# Fitting a nanobody to a charged, partly hydrophobic face of a NifU family protein

How do you cover nonpolar side chains when charged ones sit all around them? Burying a nonpolar surface is usually favorable, but stripping water from a nearby charge is costly unless the binder offers it a partner. That is the problem on this largely helical face of a NifU family protein from Actinomycetes. Structures and effects on binding alike come from computation, not experiment.

Target sequence: MSEHEAEINEVVGAMNELVARDGGKVSVLGYEEAAARLQLDYDTGRNAECETCLITPDTLRDFVKEGLRSRGVAVADVVVHPS

Starting nanobody (VHH): EVQLQASGGGLVQPGGSLRLSCAASGIDSPFDFMSWYRQAPGKQREVVATISILGTIHYQDSVEGRFTISRDMAKNTVYLQMNSLKPEDTAVYFCNAIDLKDGLRDYWGQGTQVTVSS

Predicted complex (target, then binder):
Amino acid sequence: MSEHEAEINEVVGAMNELVARDGGKVSVLGYEEAAARLQLDYDTGRNAECETCLITPDTLRDFVKEGLRSRGVAVADVVVHPS
Amino acid sequence: EVQLQASGGGLVQPGGSLRLSCAASGIDSPFDFMSWYRQAPGKQREVVATISILGTIHYQDSVEGRFTISRDMAKNTVYLQMNSLKPEDTAVYFCNAIDLKDGLRDYWGQGTQVTVSS
Repeated sequence: MSEHEAEINEVVGAMNELVARDGGKVSVLGYEEAAARLQLDYDTGRNAECETCLITPDTLRDFVKEGLRSRGVAVADVVVHPS
Repeated sequence: EVQLQASGGGLVQPGGSLRLSCAASGIDSPFDFMSWYRQAPGKQREVVATISILGTIHYQDSVEGRFTISRDMAKNTVYLQMNSLKPEDTAVYFCNAIDLKDGLRDYWGQGTQVTVSS
């Protein structure tokens, strides 16, 4: 229902394909339209401080930001909350 | 057909250096991300370094300061310069490329063995 919902869902779907191999899951917590900030939950399938995970929270943030940019959506920030 | 060819592995003594290369073929445009991963015997595969199409770089903490990832956009090749090698760096190293322009397309090369032993 919010701005860019379709593009966000497509990129998060792609992230879920990627992280599922390690048991991970990405969920949208919300999109703050005024700040252009996307809030994500990332369950790595391990503890939130896993430095050896296939995809780290910082890497996920960069992947999502680029995936949105390539679809014409320039967000100010993507915040990944590890869980 | 997209192919990633990794090379440059070998046997070195502790403190030594190696340079890995991963050349991509069969692509029309640069990948959004290229990465090096490694897997030691009996361990899970882990990310070592990632470089984006915009030049943003991330390293695993244990290699930062010793390893340098770089990319030649014209050759569609990513490199990993590995200095001050330790026995703990012994692993098969894999390159990975990701394109996010239309869904998810990800590709893996075959591994190249790095062995650090006295």

Numbering runs sequentially along each chain and follows no antibody scheme. At the start, the binder's CDR1 lies against target D62, F63 and E66, and its CDR2 also reaches D62. CDR3 covers target A14, M15, E17, L18 and F63, with polar contacts to R21 and R71, while the framework meets target R46, T52 and L54.

Each round is compared with the parent sequence, meaning the best design so far. All substitutions are in the binder, and they carry forward only when the variant ranks higher.

## 1. F33→G and L104→M

F33→G in CDR1 with L104→M in CDR3 gives a predicted gain, and both are kept. F33 lies against target D62, F63 and E66, whereas glycine only grazes F63. Methionine covers the same target residues as leucine: A14, E17 and L18.

The binder shifts, giving up the hydrogen bond from its Q44 to target R46. In exchange, binder S52 hydrogen bonds to target D62, and binder I53 meets target E66. Removing the ring may let CDR2 approach, though this round cannot separate the two substitutions.

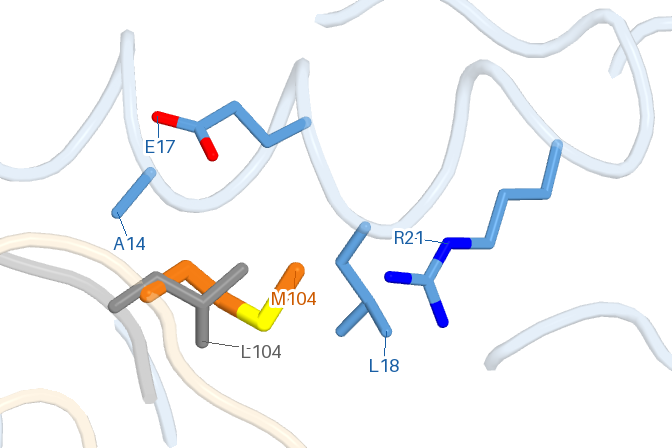
L104→M beside target A14, E17, L18 and R21, with the old side chain gray, the new one orange and target residues blue. Here and below, any dashes link polar atoms that lie close in one sampled model; the text counts only contacts that most of the models share.

## 2. D106→K

D106→K in CDR3 is predicted to be strongly deleterious. Aspartate forms a salt bridge with target R21, and with lysine the binder cannot be placed reliably. The likely cause is that charge reversal turns an attraction into a repulsion.

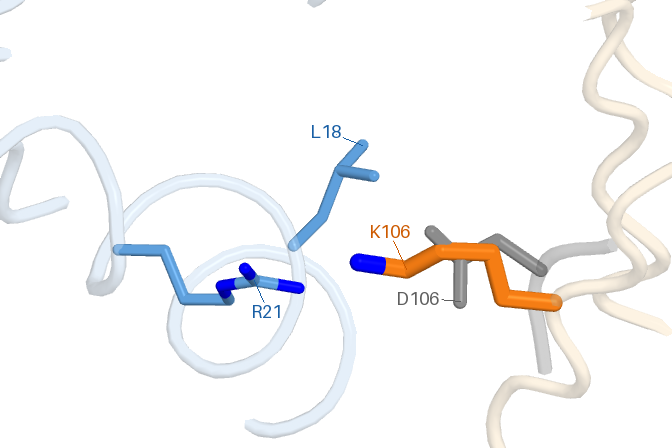
D106→K with target L18 and R21.

## 3. S52→N and M104→I

With S52→N in CDR2 and M104→I, the variant ranks far lower. No dependable complex emerges, so the new contacts are unknown. Asparagine may be too long to reproduce serine's hydrogen bond to target D62, or β-branched isoleucine may fit poorly where methionine covers target A14, E17 and L18.

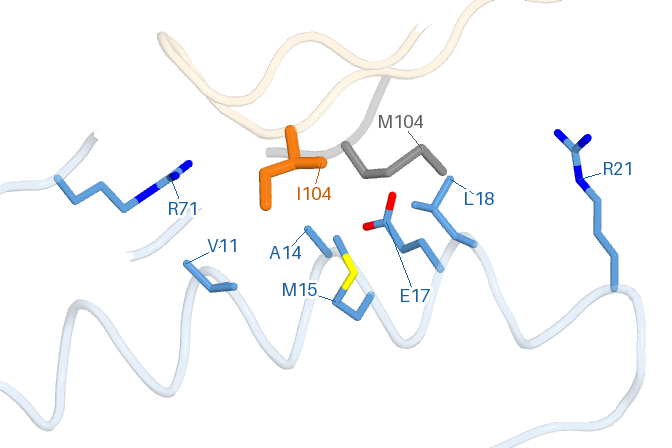
M104→I among target residues including A14, E17 and L18.

## 4. G103→Q

G103→Q in CDR3 is expected to reduce affinity. Glycine skims target A14 and R71, while glutamine finds no lasting partner and the binder moves. Glycine allows backbone angles that other residues disfavor, so its role here may be to shape the loop.

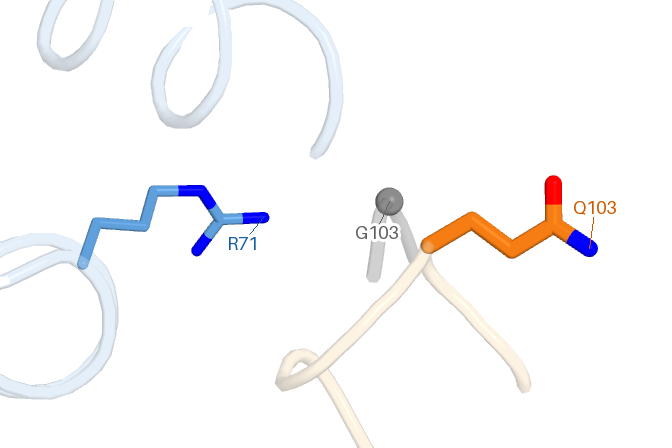
G103→Q with target R71.

## 5. D32→E and D106→E

Lengthening two acids, D32→E in CDR1 and D106→E, is predicted to be beneficial, and both join the parent sequence. D32 sits close to the like charge of target E66, whereas E32 only brushes target F63, E66 and S70. E106 preserves the salt bridge to target R21, and binder L54 now rests on target E66. Relief of repulsion is a plausible explanation, although better salt bridge geometry could also contribute.

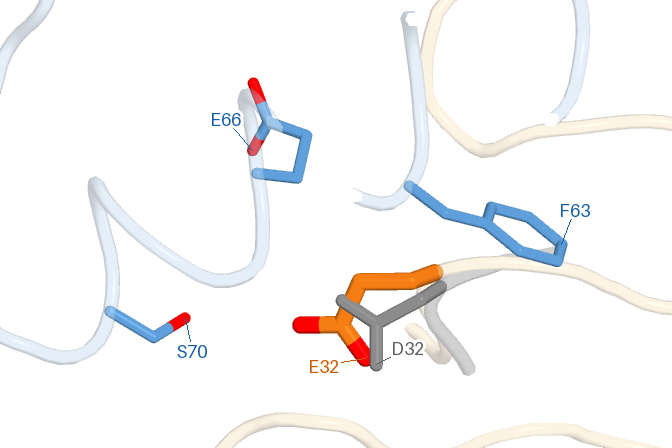
D32→E with target F63, E66 and S70.

## 6. E32→L and L100→I

A large predicted loss follows E32→L with L100→I in CDR3. L32 gains packing against target F63 and E66. However, L100 contacts target M15 and F63 and makes a backbone hydrogen bond to R71, and isoleucine trades all of this for target E66 and S70. Binder M104 also slides from target E17 and L18 toward V11. The displaced CDR3 contacts suggest that shape matters at position 100, since leucine and isoleucine are similarly hydrophobic, but L32 may share the blame.

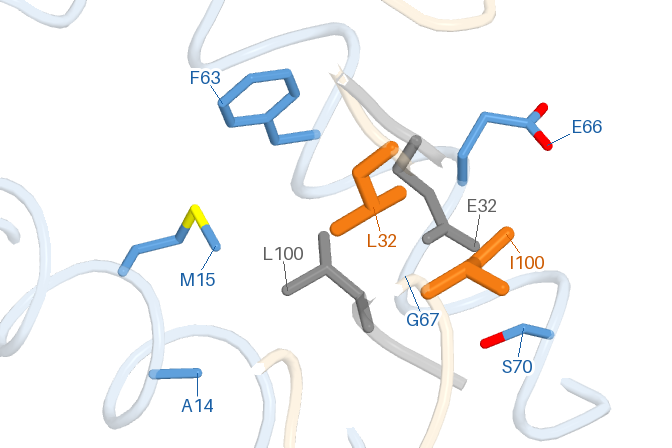
L100→I and E32→L with target residues including M15, F63, E66 and S70.

## 7. L100→F and E106→F

The variant carrying L100→F and E106→F ranks far below the parent sequence. Its position on the target is too uncertain to read contacts from. Phenylalanine cannot replace glutamate's salt bridge to target R21, and a ring at position 100 may strain the fit against target M15 and F63.

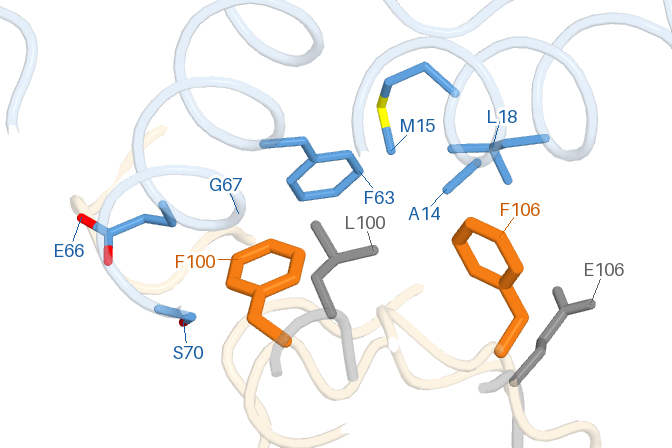
L100→F and E106→F with target residues including M15, L18 and F63.

## 8. G33→F and E106→Q

Together, G33→F and E106→Q are expected to reduce affinity sharply. The restored ring again covers target D62, F63 and E66, while binder S52 and I53 lose the contacts they gained in round 1. This supports the idea that bulk at position 33 holds CDR2 away.

Glutamine has glutamate's size without its charge, and it makes only faint contact with target L18 and R21. That arginine also ends up near the positive charge of binder R45. Both substitutions may therefore carry a cost.

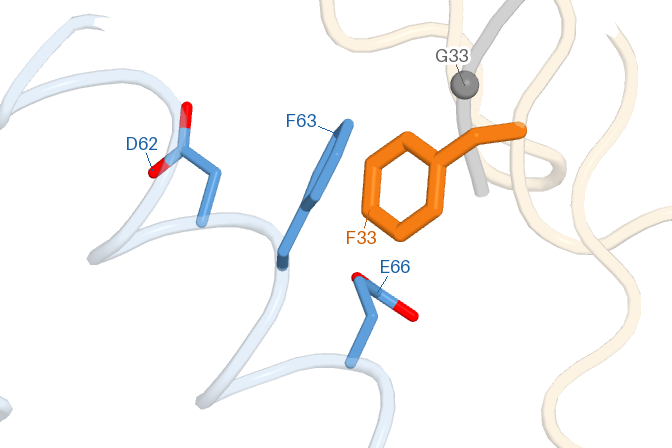
G33→F with target D62, F63 and E66.

## 9. E106→F

On its own, E106→F gives a predicted loss. The ring settles against target L18 and L54, but that packing apparently does not repay the lost salt bridge to target R21. The drop is smaller than in round 7, which suggests that L100→F adds to the damage there.

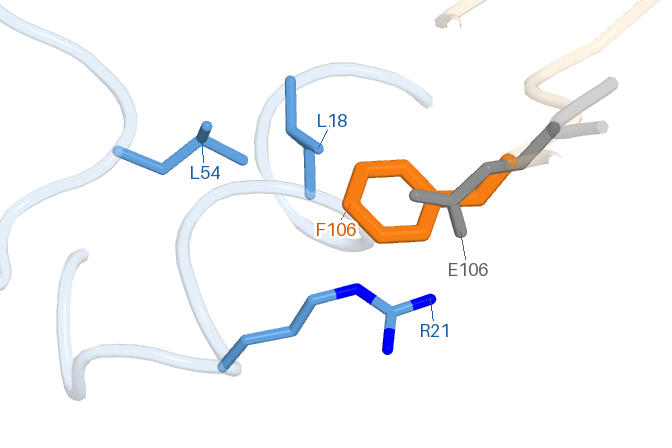
E106→F with target L18, R21 and L54.

## 10. L100→F and G103→R

L100→F with G103→R is predicted to be deleterious. F100 retains leucine's contacts with target M15, F63 and R71 and adds G67, so the site can accommodate a ring. R103 has no persistent partner where glycine skims target R71, and binder L54 leaves target E66. Losing the glycine could explain the result, as in round 4, but the two effects are not separated.

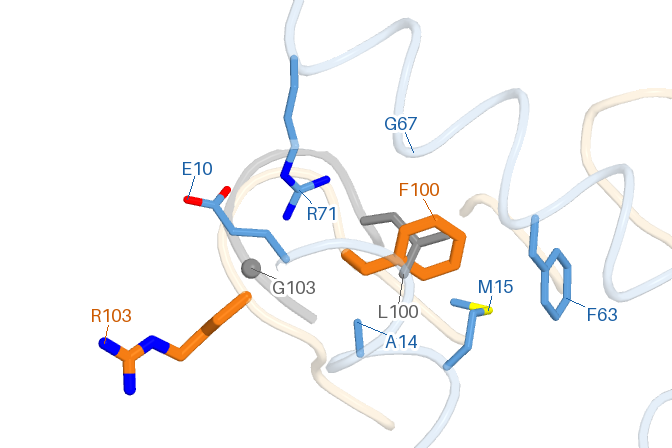
L100→F and G103→R with target residues including M15, F63, G67 and R71.

## 11. D102→K

D102→K in CDR3 is predicted to be neutral, so the parent sequence stands. Either side chain makes only glancing contact with target R71. Elsewhere, binder H58 replaces binder Y37 against target L54. In contrast to round 2, this charge reversal breaks no salt bridge, which probably explains the tolerance.

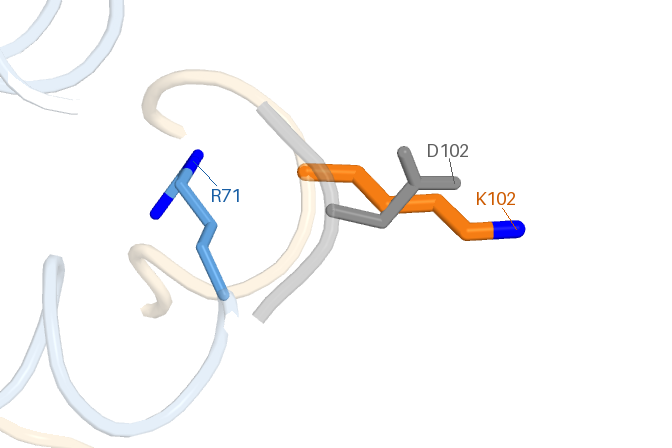
D102→K with target R71.

## 12. L54→S and M104→L

L54→S in CDR2 and the reversion M104→L are together expected to enhance affinity, and both carry forward. Binder L54 lies against two target acids, D62 and E66. Serine instead hydrogen bonds to E66 through both side chain and backbone, which seems a better match for a carboxylate. L104 keeps methionine's contacts with target A14, E17 and L18.

The binder also repositions: its Q44 reaches target C50 and C53, its S52 leaves target D62, and its Y37 leaves target L54. Neither substitution can take sole credit.

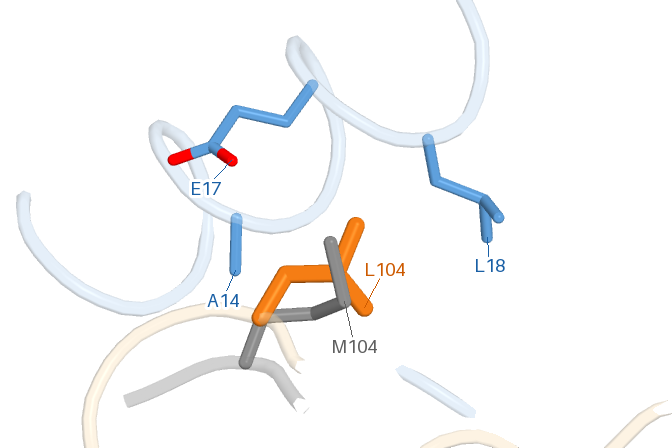
M104→L with target A14, E17 and L18.

## 13. L100→Q and L104→M

Pairing L100→Q with L104→M produces a large predicted loss, with no reliable binding arrangement. Methionine at position 104 covers target A14, E17 and L18 in earlier parent sequences, so suspicion falls mainly on glutamine. Its polar amide would be poorly satisfied in leucine's place against target M15, F63 and G67.

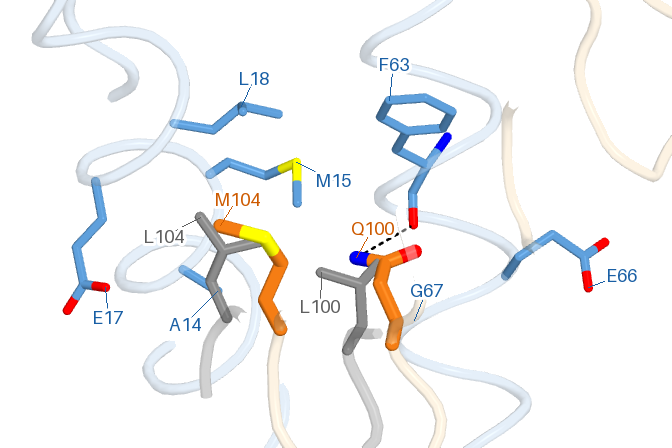
L100→Q and L104→M with target residues including A14, M15, L18 and F63.

## 14. T50→D and I53→N

The CDR2 pair T50→D and I53→N ranks about level with the parent sequence and is not kept. Aspartate retains threonine's packing on target T59 and adds a hydrogen bond to it, while asparagine loses most of isoleucine's contact with target E66. Binder E32 gains a hydrogen bond to target S70. These effects may cancel, or each may simply be small.

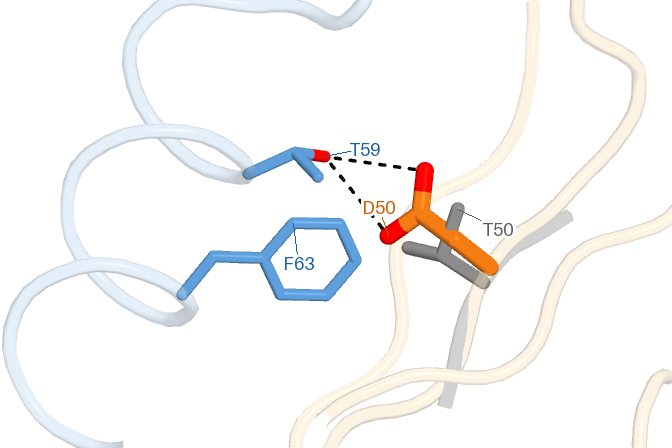
T50→D with target T59 and F63.

## 15. L100→V and E106→A

Shortening two side chains, L100→V and E106→A, is predicted to be highly deleterious. The modelled complex is unreliable, so any explanation rests on chemistry. Valine probably falls short of the surface that leucine covers on target M15, F63 and G67, and alanine has no charge to offer target R21.

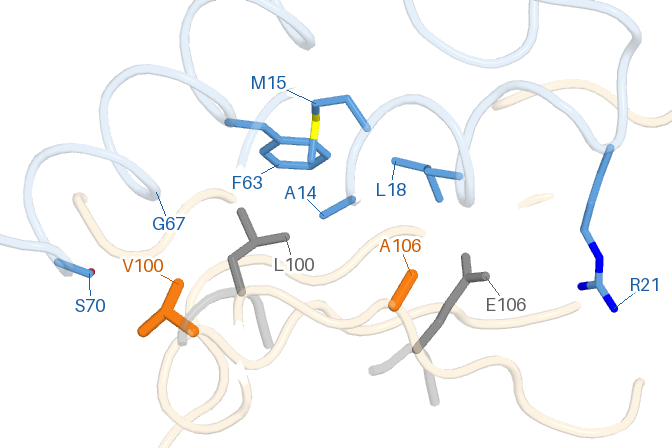
L100→V and E106→A with target residues including M15, R21, F63 and G67.

## 16. I53→K and G103→M

With I53→K and G103→M, the design ranks lower. Lysine could in principle pair with target E66, but it only grazes E66 and S70, giving up isoleucine's packing. Methionine finds no stable contact in place of glycine's light touch on target A14 and R71. Binder T50 also leaves target T59, although new hydrogen bonds form to target S70 and R71. Another loss involving G103 fits a backbone role for that glycine.

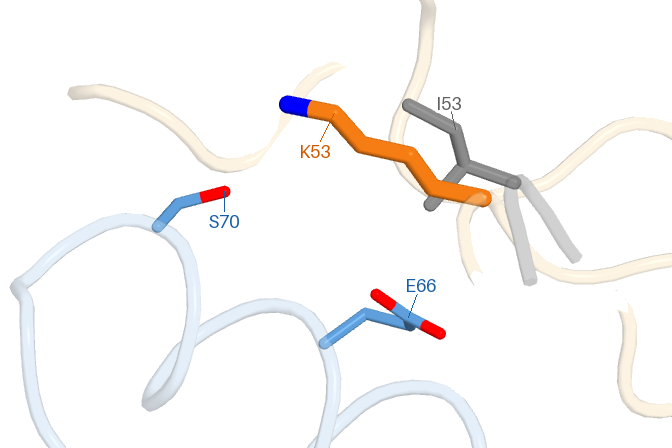
I53→K with target E66 and S70.

## 17. S52→D and N96→D

S52→D with N96→D in CDR3 is expected to reduce affinity greatly. Serine is in slight contact with target E66, whereas D52 puts a negative charge near both D62 and E66. Binder S54 also loses its backbone hydrogen bond to E66. N96 has no consistent target partner, and D96 scarcely reaches target R21. Repulsion at position 52 is the likelier cause, though it is not isolated.

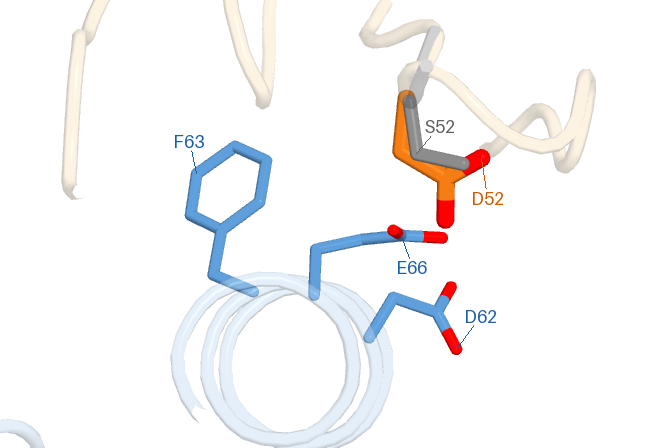
S52→D with target D62, F63 and E66.

## 18. S35→I

S35→I in CDR1 yields a predicted gain and is kept. Serine hardly reaches target F63, while isoleucine packs against the ring, and binder T50 gains a hydrogen bond to target T59. This substitution acts alone, and it probably helps by burying more of the aromatic surface.

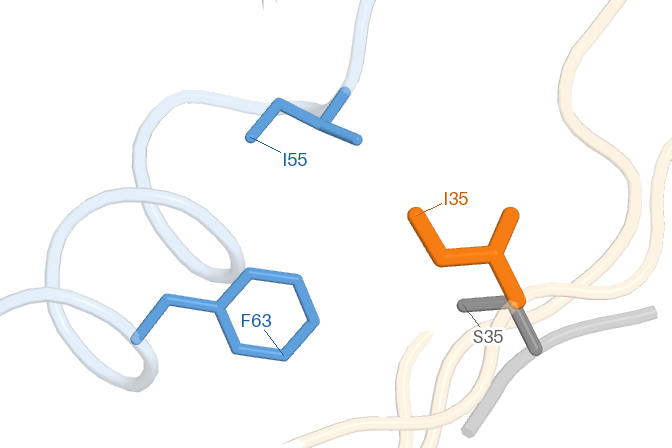
S35→I with target I55 and F63.

## The resulting design

The best design overall comes from round 18. It carries D32→E, F33→G, S35→I, L54→S and D106→E, with position 104 back at leucine. It ranks far higher than the start, and its interface is predicted with confidence.

Final sequence: EVQLQASGGGLVQPGGSLRLSCAASGIDSPFEGMIWYRQAPGKQREVVATISISGTIHYQDSVEGRFTISRDMAKNTVYLQMNSLKPEDTAVYFCNAIDLKDGLREYWGQGTQVTVSS

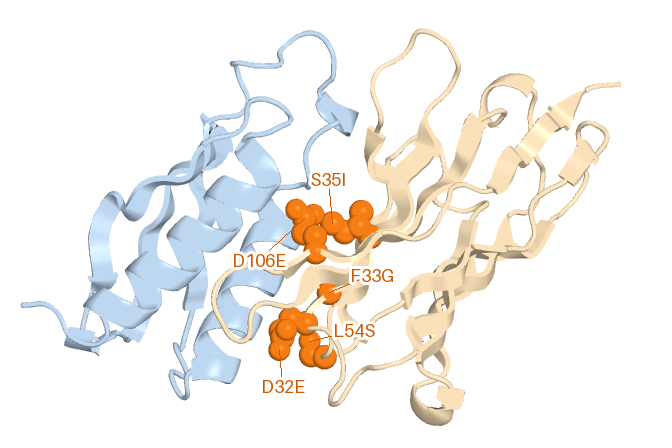
The whole final complex, with the target pale blue, the binder pale orange and side chains that differ from the start as orange spheres.

## What this target wants from a binder

The predictions favor a nonpolar core, with binder L100 on target M15, F63 and G67, binder I35 on target F63, and leucine or methionine at binder position 104 over target A14, E17 and L18. Every variant that replaces L100 ranks lower, although each also carries a second substitution.

Around that core, they favor an acid at binder position 106 to pair with target R21. Facing the target's acidic D62 and E66, the preferred combination is a hydrogen-bonding serine at binder position 54, glycine at 33 and glutamate at 32, each adopted as part of a pair. Glycine is also preferred at binder position 103, while 102 tolerates either charge.

The predictions argue against removing or reversing the charge at binder position 106 and against adding a side chain at 103. On evidence from paired substitutions, they also disfavor an acid at 52, a large ring at 33, and a polar or β-branched residue at 100.